Target, a dinitrogenase iron-molybdenum cofactor biosynthesis domain-containing protein from Oceanispirochaeta: MILALCSKGTDLDSELDERFGRCENFLIYDTEEETFLSLKNMAKDEAGGAGLLAVQLIVDQGAGVLIAPEVGPQGMDALIQFGIPVFKQGKSKTANAAIKAWSNHQLPLIEKNKSTGLRRA

Starting binder, an 86-residue minibinder: MPSKEELKEELEQLIRDFSEFVEEASKILGRNKGFRALRRLARRKIRRARRVARRGSRRGLRRYVRFFRAYIRLMRAVVEAFLRAQ

Predicted structure:
């Protein structure tokens, strides 16, 4: 399984970032090989489309799961089309902590609003 | 159910259309640093798509065509966002 995480630094002991589209780095973790890489988030500097470009970057890395803070509605729509579930990073301080919490099924799944079009979202 | 040959033809058409889109976008955004990085990703993905077209099983082709359609749609949306920000 390939996990994508939002990080302020470049290693697994780094603090998680509070932003998805404008985070400093993505960490791409392979749970089978137990290896990772860091990817500088080029989306953070774009005037527009940062959330969508961020999705593009993690899709190109083959991510099957995203562990993130809040993701905007366009980003969520795109992730759903690729079948990439999003889990809340919550109180996890570091990438290592979030990976462990995810592997123990402790992170909640972020779900898109299920309300009908006739009711307020 | 599409045959293996129909899926190959569909993927090859998607590759041609996407390649053309990237070239047209380059005429407008060729000096945009973010677009140039995006274009490198696109070209790498096109090379992979060509390998899938040559070597894919019917099931593999069906899965990849679905993926590649979504990939193209996402990249079109990113390029549109770049154009609006100009």
């Amino acid at each position: 399984m390939i996990l994508a995480l939002c990080s302020k630094g470049t290693d697994l002991d780094s603090e998680l970032d509070e932003r998805f589209g404008r985070c400093e780095n993505f960490l791409i973790y392979d749970t089978e090989e137990e290896t990772f890489l860091s990817l500088k988030n080029m989306a953070k500097d774009e005037a527009g489309g940062a959330g969508l470009l961020a999705v593009q970057l993690i899709v190109d890395q083959g991510a099957g799961v995203l562990i993130a803070p809040e993701v905007g509605p366009q980003g969520m729509d795109a992730l759903i089309q690729f079948g990439i579930p999003v889990f809340k990073q919550g109180k996890s301080k570091t990438a290592n902590a979030a990976i462990k919490a995810w592997s123990n099924h402790q992170l909640p799944l972020i779900e898109k609003n299920k309300s009908t079009g006739l009711r307020r979202a | 159910m599409p045959s293996k040959e129909e899926l190959k033809e569909e993927l090859e058409q998607l590759i041609r259309d996407f390649s053309e889109f990237v070239e047209e976008a380059s005429k407008i955004l060729g000096r945009n640093k973010g677009f140039r990085a995006l274009r490198r990703l696109a070209r790498r993905k096109i090379r992979r798509a060509r390998r899938v077209a040559r070597r894919g099983s019917r099931r593999g082709l069906r899965r990849y065509v679905r993926f590649f359609r979504a990939y193209i749609r996402l990249m079109r949306a990113v390029v549109e966002a770049f154009l609006r920000a100009q």

The site was largely helical. Target Leu52, Leu53, Val55, Val59 and Phe82 offered a hydrophobic surface, with polar Gln56, Asp60 and Gln81 alongside and Met42 and Glu46 in a nearby loop. The starting binder met it with helix 2 (Ala37, Leu38, Leu41, Lys45) and helix 3 (Phe67 through Phe82). Every structure and every effect on binding described here came from computation, not measurement.

## Design 1

A37L/F67P/A70F/A81R sent predicted binding far below that of the starting design. No reliable complex emerged, so only the old contacts were known: binder Ala37 had lain against target Met42, Phe67 against target Val59 and Phe82, and Ala70 against target Phe82, while Ala81 had grazed target Gly48 and Gly49. Proline could have disrupted helix 3, and the larger side chains could have crowded the interface, but these effects were not separable.

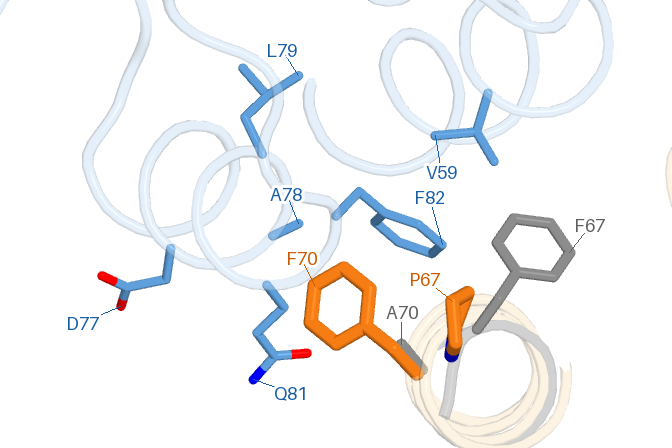
A70F and F67P laid onto the earlier pose near target Val59, Gln81 and Phe82, with old side chains gray, new ones orange and target residues blue. Only one of the repeated predictions is pictured each time, with dashes for its possible hydrogen bonds; the text counts only contacts that most of the models share.

## Design 2

For L41M/K45R/Y71F/V78T, the prediction was much weaker binding than the start, again without a dependable pose. Binder Leu41 had touched target Asp60, and Lys45 had formed a salt bridge with it. Phe71 lacked the hydroxyl through which Tyr71 could hydrogen-bond to target Gln56 and Asp60, and Thr78 put a polar group where valine had met target Leu52 and Leu53. Either change might have been costly, though neither was tested alone.

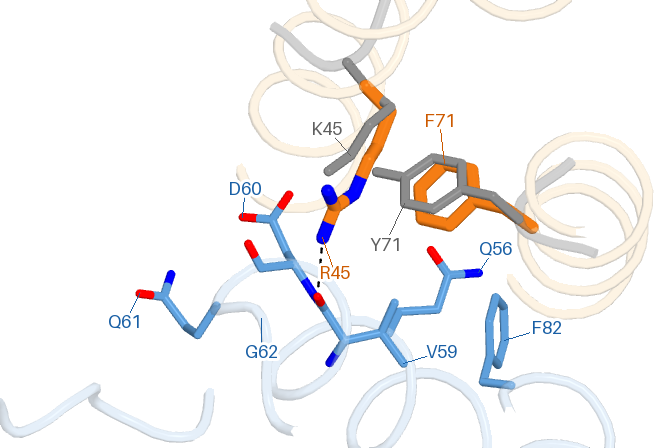
Y71F and K45R, with target Gln56, Val59, Asp60 and Phe82.

## Design 3

L41R appeared detrimental to modelled binding relative to the start. Where leucine had touched only target Asp60, binder Arg41 also reached target Leu57 and hydrogen-bonded to Gln56. However, binder Tyr71 stopped packing against Gln56 and Asp60, and Met75 lost its backbone hydrogen bond with Gln56. The gains on helix 2 seemed to come at the expense of helix 3.

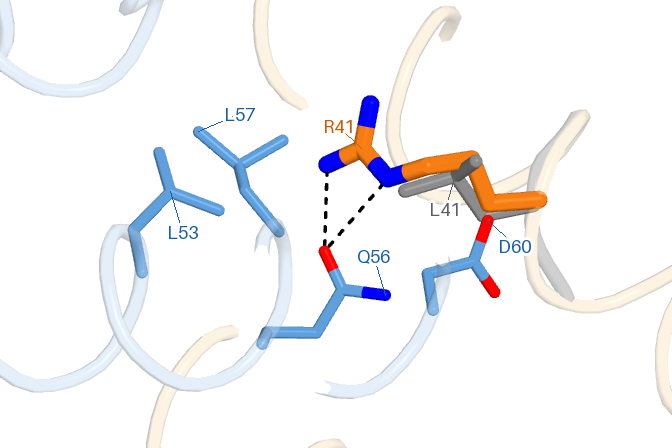
L41R beside target Leu53, Gln56, Leu57 and Asp60.

## Design 4

With L41R/K45Q/V78I/A81E, predicted binding improved over the start. Binder Arg41 again hydrogen-bonded to target Gln56. Gln45 gave up the salt bridge to target Asp60, which binder Arg44 took over. Ile78, one carbon larger than valine, kept target Leu52 and Leu53 and added Gln56, while Glu81 settled against target Gly49. Binder Ala37 lost target Met42, and Tyr71 lost its packing with Gln56 and Val59.

Since L41R alone had fared worse, the gain presumably depended on one or more of its companions. All four mutations were carried forward as the best design so far.

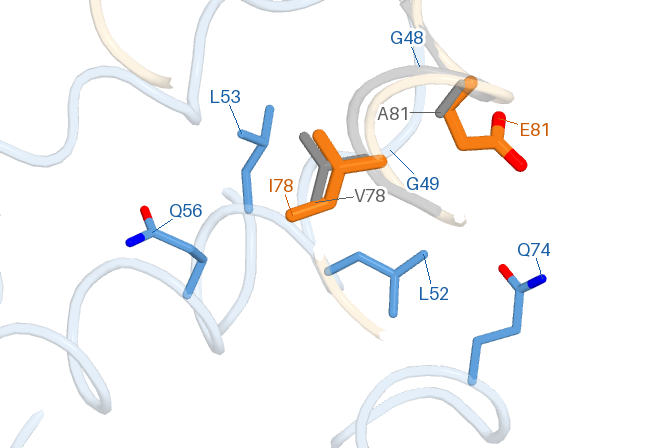
V78I and A81E near target Gly49, Leu52, Leu53 and Gln56.

## Design 5

Incorporating F67V/M75L/A77V/A85S sharply reduced expected affinity compared with design 4, and no pose could be trusted. Binder Phe67 had covered target Val59 and Phe82, and Met75 had touched target Gln56. Ala77 and Ala85 had only brushed target Leu52 and Ala47, respectively. Losing an aromatic ring and adding two valines, which favor helices less than alanine does, were both plausible causes.

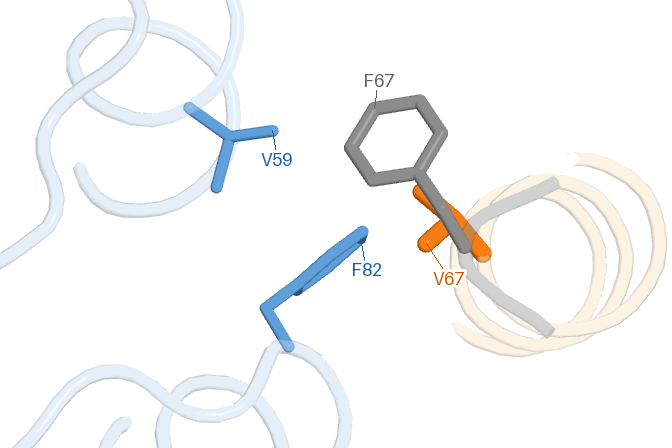
F67V facing target Val59 and Phe82.

## Design 6

Q45N/A70D/I78V/F82Y took computed binding far below design 4 and left the pose unresolved. Binder Gln45 had held no lasting contact, but Asp70 placed a charge where alanine had sat against target Gln81 and Phe82, possibly at a high cost in lost hydration. Val78 undid the earlier enlargement, and binder Tyr82 added a hydroxyl to the ring that met target Glu46 and Leu53. No single mutation could be blamed.

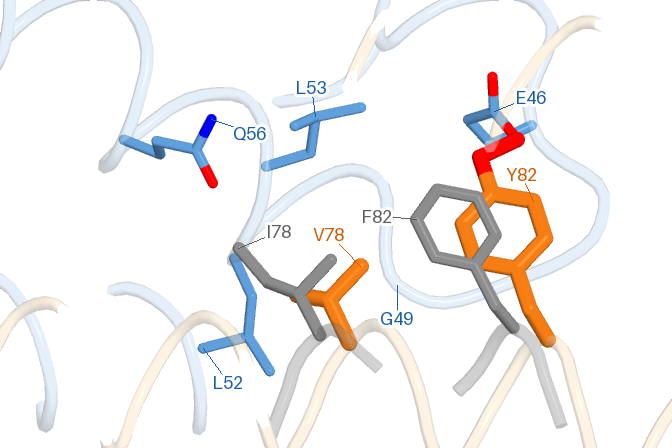
I78V and F82Y with target Glu46, Leu52, Leu53 and Gln56.

## Design 7

R44A left predicted binding essentially unchanged from design 4. Binder Ala44 lost the salt bridge to target Asp60 and made no stable contact in its place. The pair evidently contributed little, as is common for salt bridges that compete with water. The mutation was not kept.

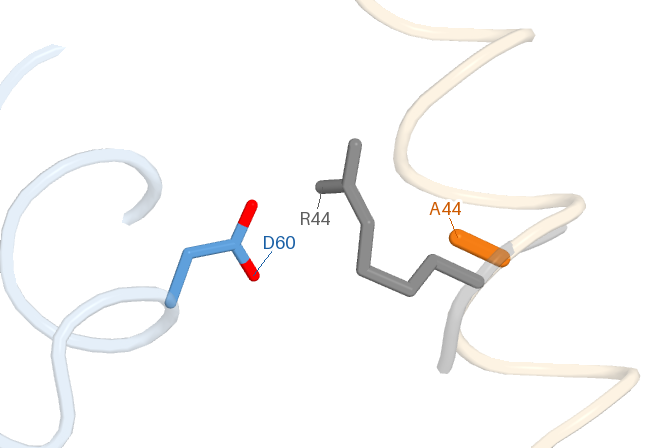
R44A opposite target Asp60.

## Design 8

A77M appeared inconsequential for modelled binding. Binder Ala77 had only skimmed target Leu52, whereas methionine lay against both Leu52 and target Gln74. The added contact may have been offset by the cost of ordering a flexible side chain. Design 4 remained the best design so far.

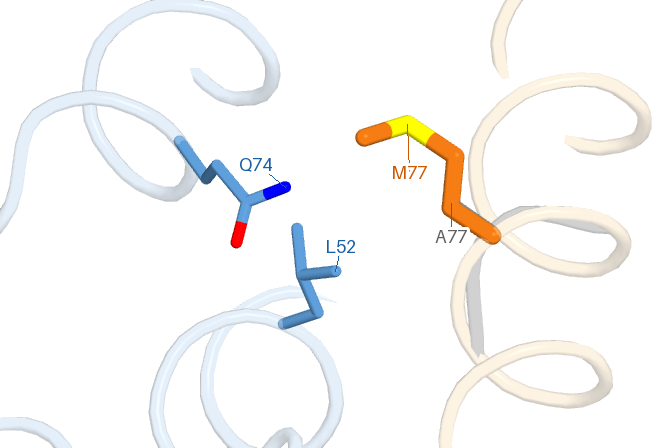
A77M next to target Leu52 and Gln74.

## Design 9

With K33F, predicted binding was about the same as for design 4. Neither lysine nor phenylalanine at this helix 2 position held a contact with the target, so the new ring had no hydrophobic partner there. Lys33 was retained.

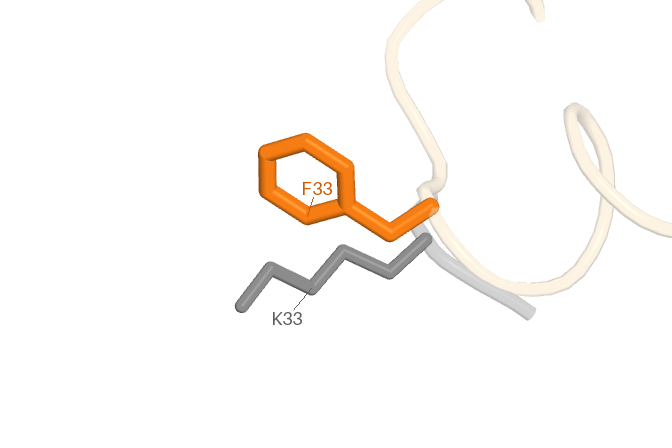
K33F, with no target residue close enough to be drawn.

## Design 10

Incorporating A70D/Y71H/R73L/L74Q greatly lowered expected affinity against design 4, with no credible pose. Binder Leu74 had nestled among target Leu52, Val55, Gln56 and Phe82, and Ala70 and Tyr71 had also touched that phenylalanine. All three were replaced by more polar residues, while Leu73 could not reproduce the hydrogen bond from Arg73 to target Gln81. The hydrophobic center of the interface probably suffered, although the individual contributions were unknown.

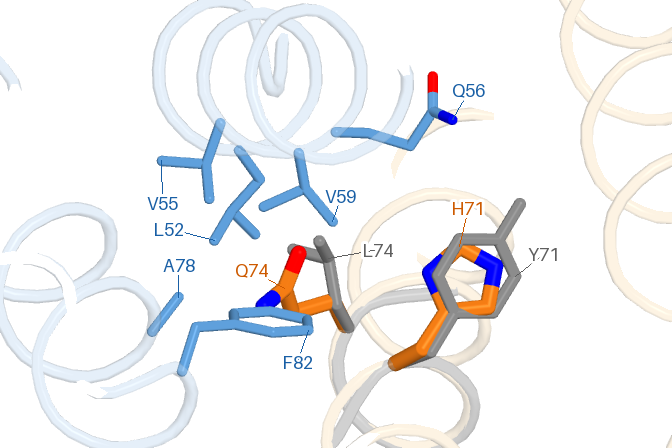
L74Q and Y71H laid onto the earlier pose, with target Leu52, Val55, Gln56, Val59 and Phe82.

## Design 11

A85V kept computed binding level with design 4. Near the binder's C-terminus, valine turned a glancing contact with target Ala47 into a fuller one. So small a patch at the edge of the site probably buried too little surface to matter, and it was not carried forward.

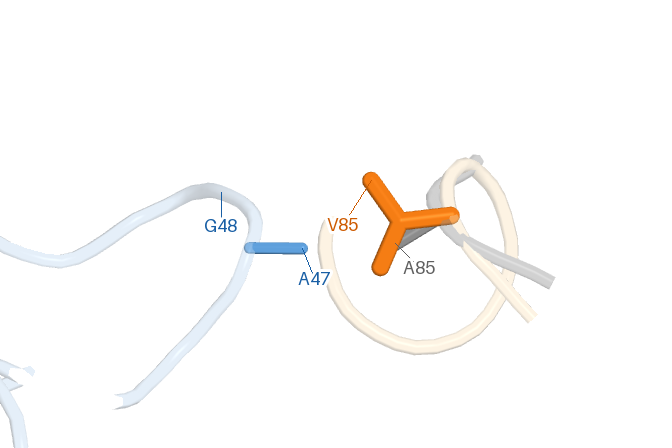
A85V beside target Ala47 and Gly48.

## Design 12

For Y71I, the prediction was weaker binding than design 4. Binder Ile71 still touched target Phe82, as tyrosine had, but binder Leu38 lost its contact with target Gln56. A short, branched side chain may have filled this space less well than the flat ring, suggesting that hydrophobicity alone was not enough.

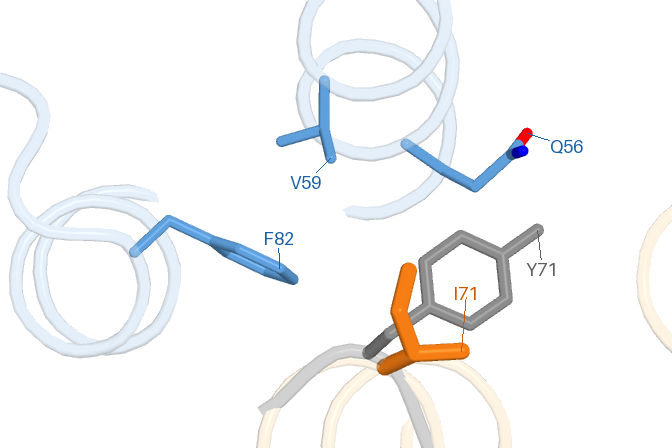
Y71I near target Gln56, Val59 and Phe82.

## Design 13

L38A appeared strongly beneficial to modelled binding relative to design 4. Binder Leu38 had rested against target Gln56, whereas Ala38 formed a backbone hydrogen bond with it. Binder Tyr71 regained a hydrogen bond to Gln56 and its packing with Gln56 and Val59. Meanwhile, the salt bridge from binder Arg44 to target Asp60 disappeared, as did the contact between binder Phe67 and Val59.

The likely explanation was that leucine had crowded Gln56, and trimming it let both helices engage that residue more closely. L38A was carried forward, making this the best design so far.

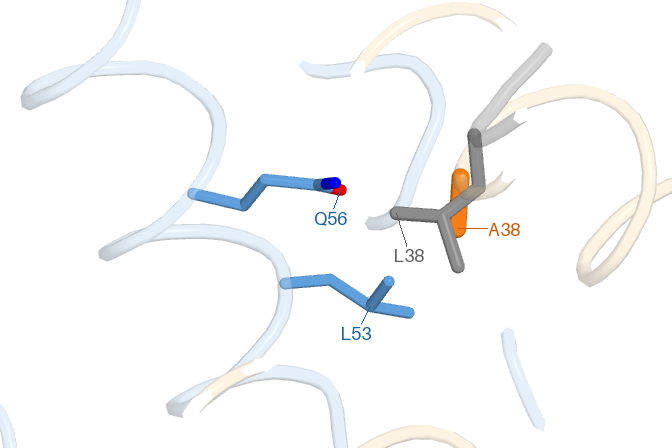
L38A beside target Leu53 and Gln56.

## Design 14

With R41K, predicted binding was largely unaffected relative to design 13. Binder Lys41 lost arginine's hydrogen bond to target Gln56 and its contact with Leu57, but lay along Gln56 and Asp60, and binder Phe67 regained target Val59. Another flexible, positive side chain apparently served as well near the acidic Asp60. Arg41 stayed.

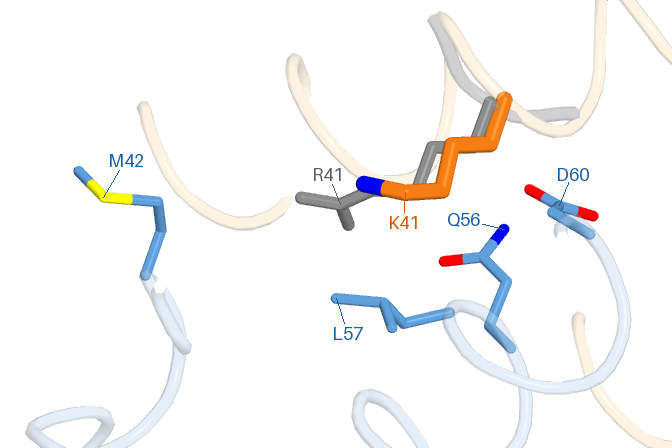
R41K with target Gln56, Leu57 and Asp60.

## Design 15

Incorporating F67Y did not appreciably alter expected affinity. Binder Tyr67 kept target Phe82 and added Val59, and Arg41 picked up target Asp60, while Tyr71 lost its packing against Gln56. The position seemed to accept either aromatic ring, and design 13 remained the best design so far.

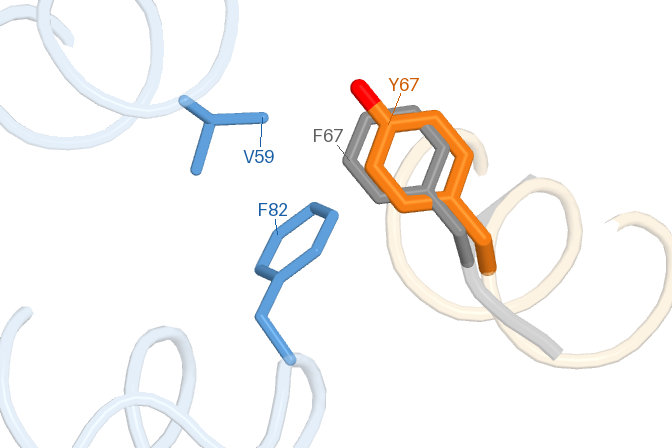
F67Y facing target Val59 and Phe82.

## Design 16

F67A brought computed binding down from design 13. Binder Ala67 scarcely reached target Phe82, which the ring had contacted directly. Hydrogen bonds from binder Arg41 to target Gln56 and from Tyr71 to Asp60 were lost, along with the contact between binder Ala77 and target Leu52. The salt bridge from binder Arg44 to Asp60 returned without making up the difference. The ring probably helped seat the wider interface.

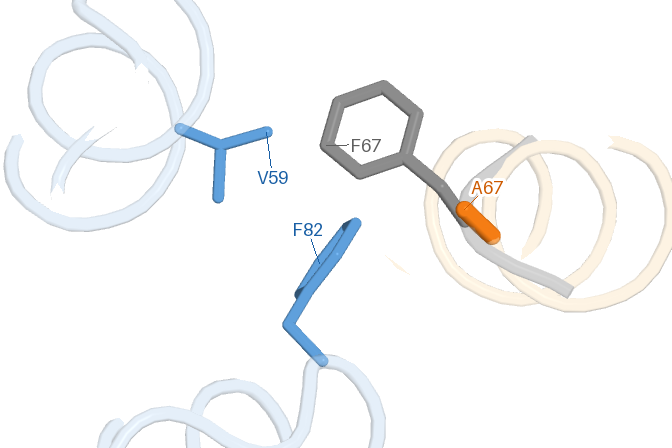
F67A opposite target Val59 and Phe82.

## Design 17

For R41W, the prediction was weaker binding than design 13. Binder Trp41 lay against target Gln56 and Asp60 but lost the Gln56 hydrogen bond and the Leu57 contact. Binder Gln45 gained a hydrogen bond to Asp60 and Phe67 regained target Val59, while Ala77 lost target Leu52. Lysine had shed the same two position 41 contacts without penalty, so tryptophan's rigid bulk or lack of charge was the likelier cause.

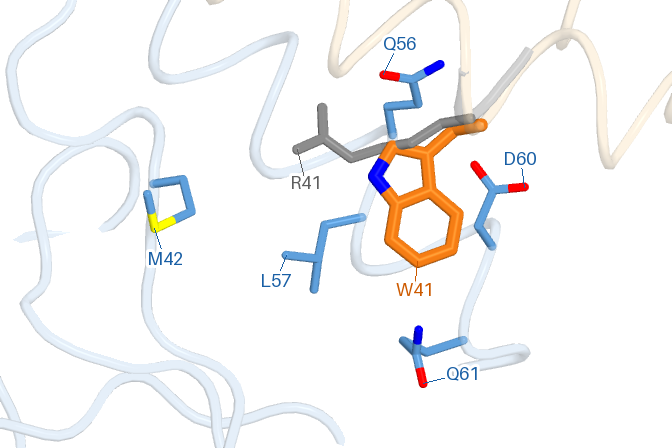
R41W with target Met42, Gln56, Leu57 and Asp60.

## The resulting binder

Design 13 was the best overall. It carried L38A/L41R/K45Q/V78I/A81E and was predicted to bind far better than the start, with a confidently modelled interface.

Final sequence: MPSKEELKEELEQLIRDFSEFVEEASKILGRNKGFRAARRRARRQIRRARRVARRGSRRGLRRYVRFFRAYIRLMRAIVEEFLRAQ

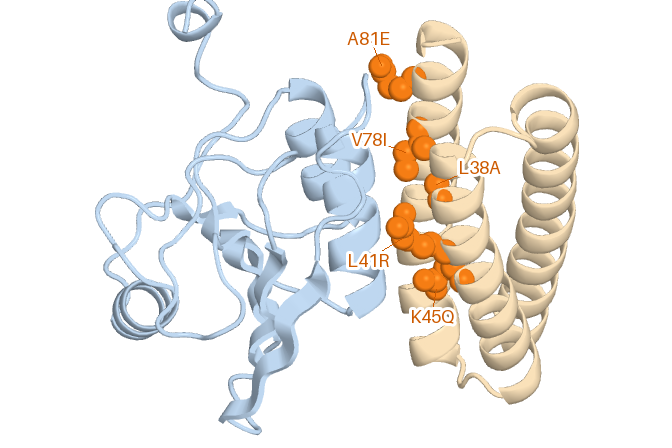
The whole final complex, with the target pale blue, the binder pale orange and the side chains that differ from the start as orange spheres.

## What the predictions favored

On helix 3, the predictions favored a mostly nonpolar face. Binder Leu74, Ala77, Ile78 and Phe82 covered the patch around target Leu52 and Leu53, while Phe67, Ala70 and Tyr71 gathered around target Phe82. Position 67 did best with phenylalanine or tyrosine. Position 71 favored tyrosine, which also hydrogen-bonded to target Gln56 and Asp60. At the margins, binder Arg73 hydrogen-bonded to target Gln81 and binder Glu81 to target Gln74, though neither was tested alone.

On helix 2, they favored room around target Gln56, with small alanine at position 38. Arginine or lysine suited position 41 in the final background, although arginine alone had set the starting design back. The salt bridge from position 44 was dispensable, and larger hydrophobic residues at 33, 77 or 85 brought no clear predicted gain.

The substitutions to avoid were alanine at 67, isoleucine at 71 and tryptophan at 41. Proline in helix 3 and polar replacements at 70, 74 or 78 also warranted caution, though they appeared only in combinations that were predicted to bind far worse.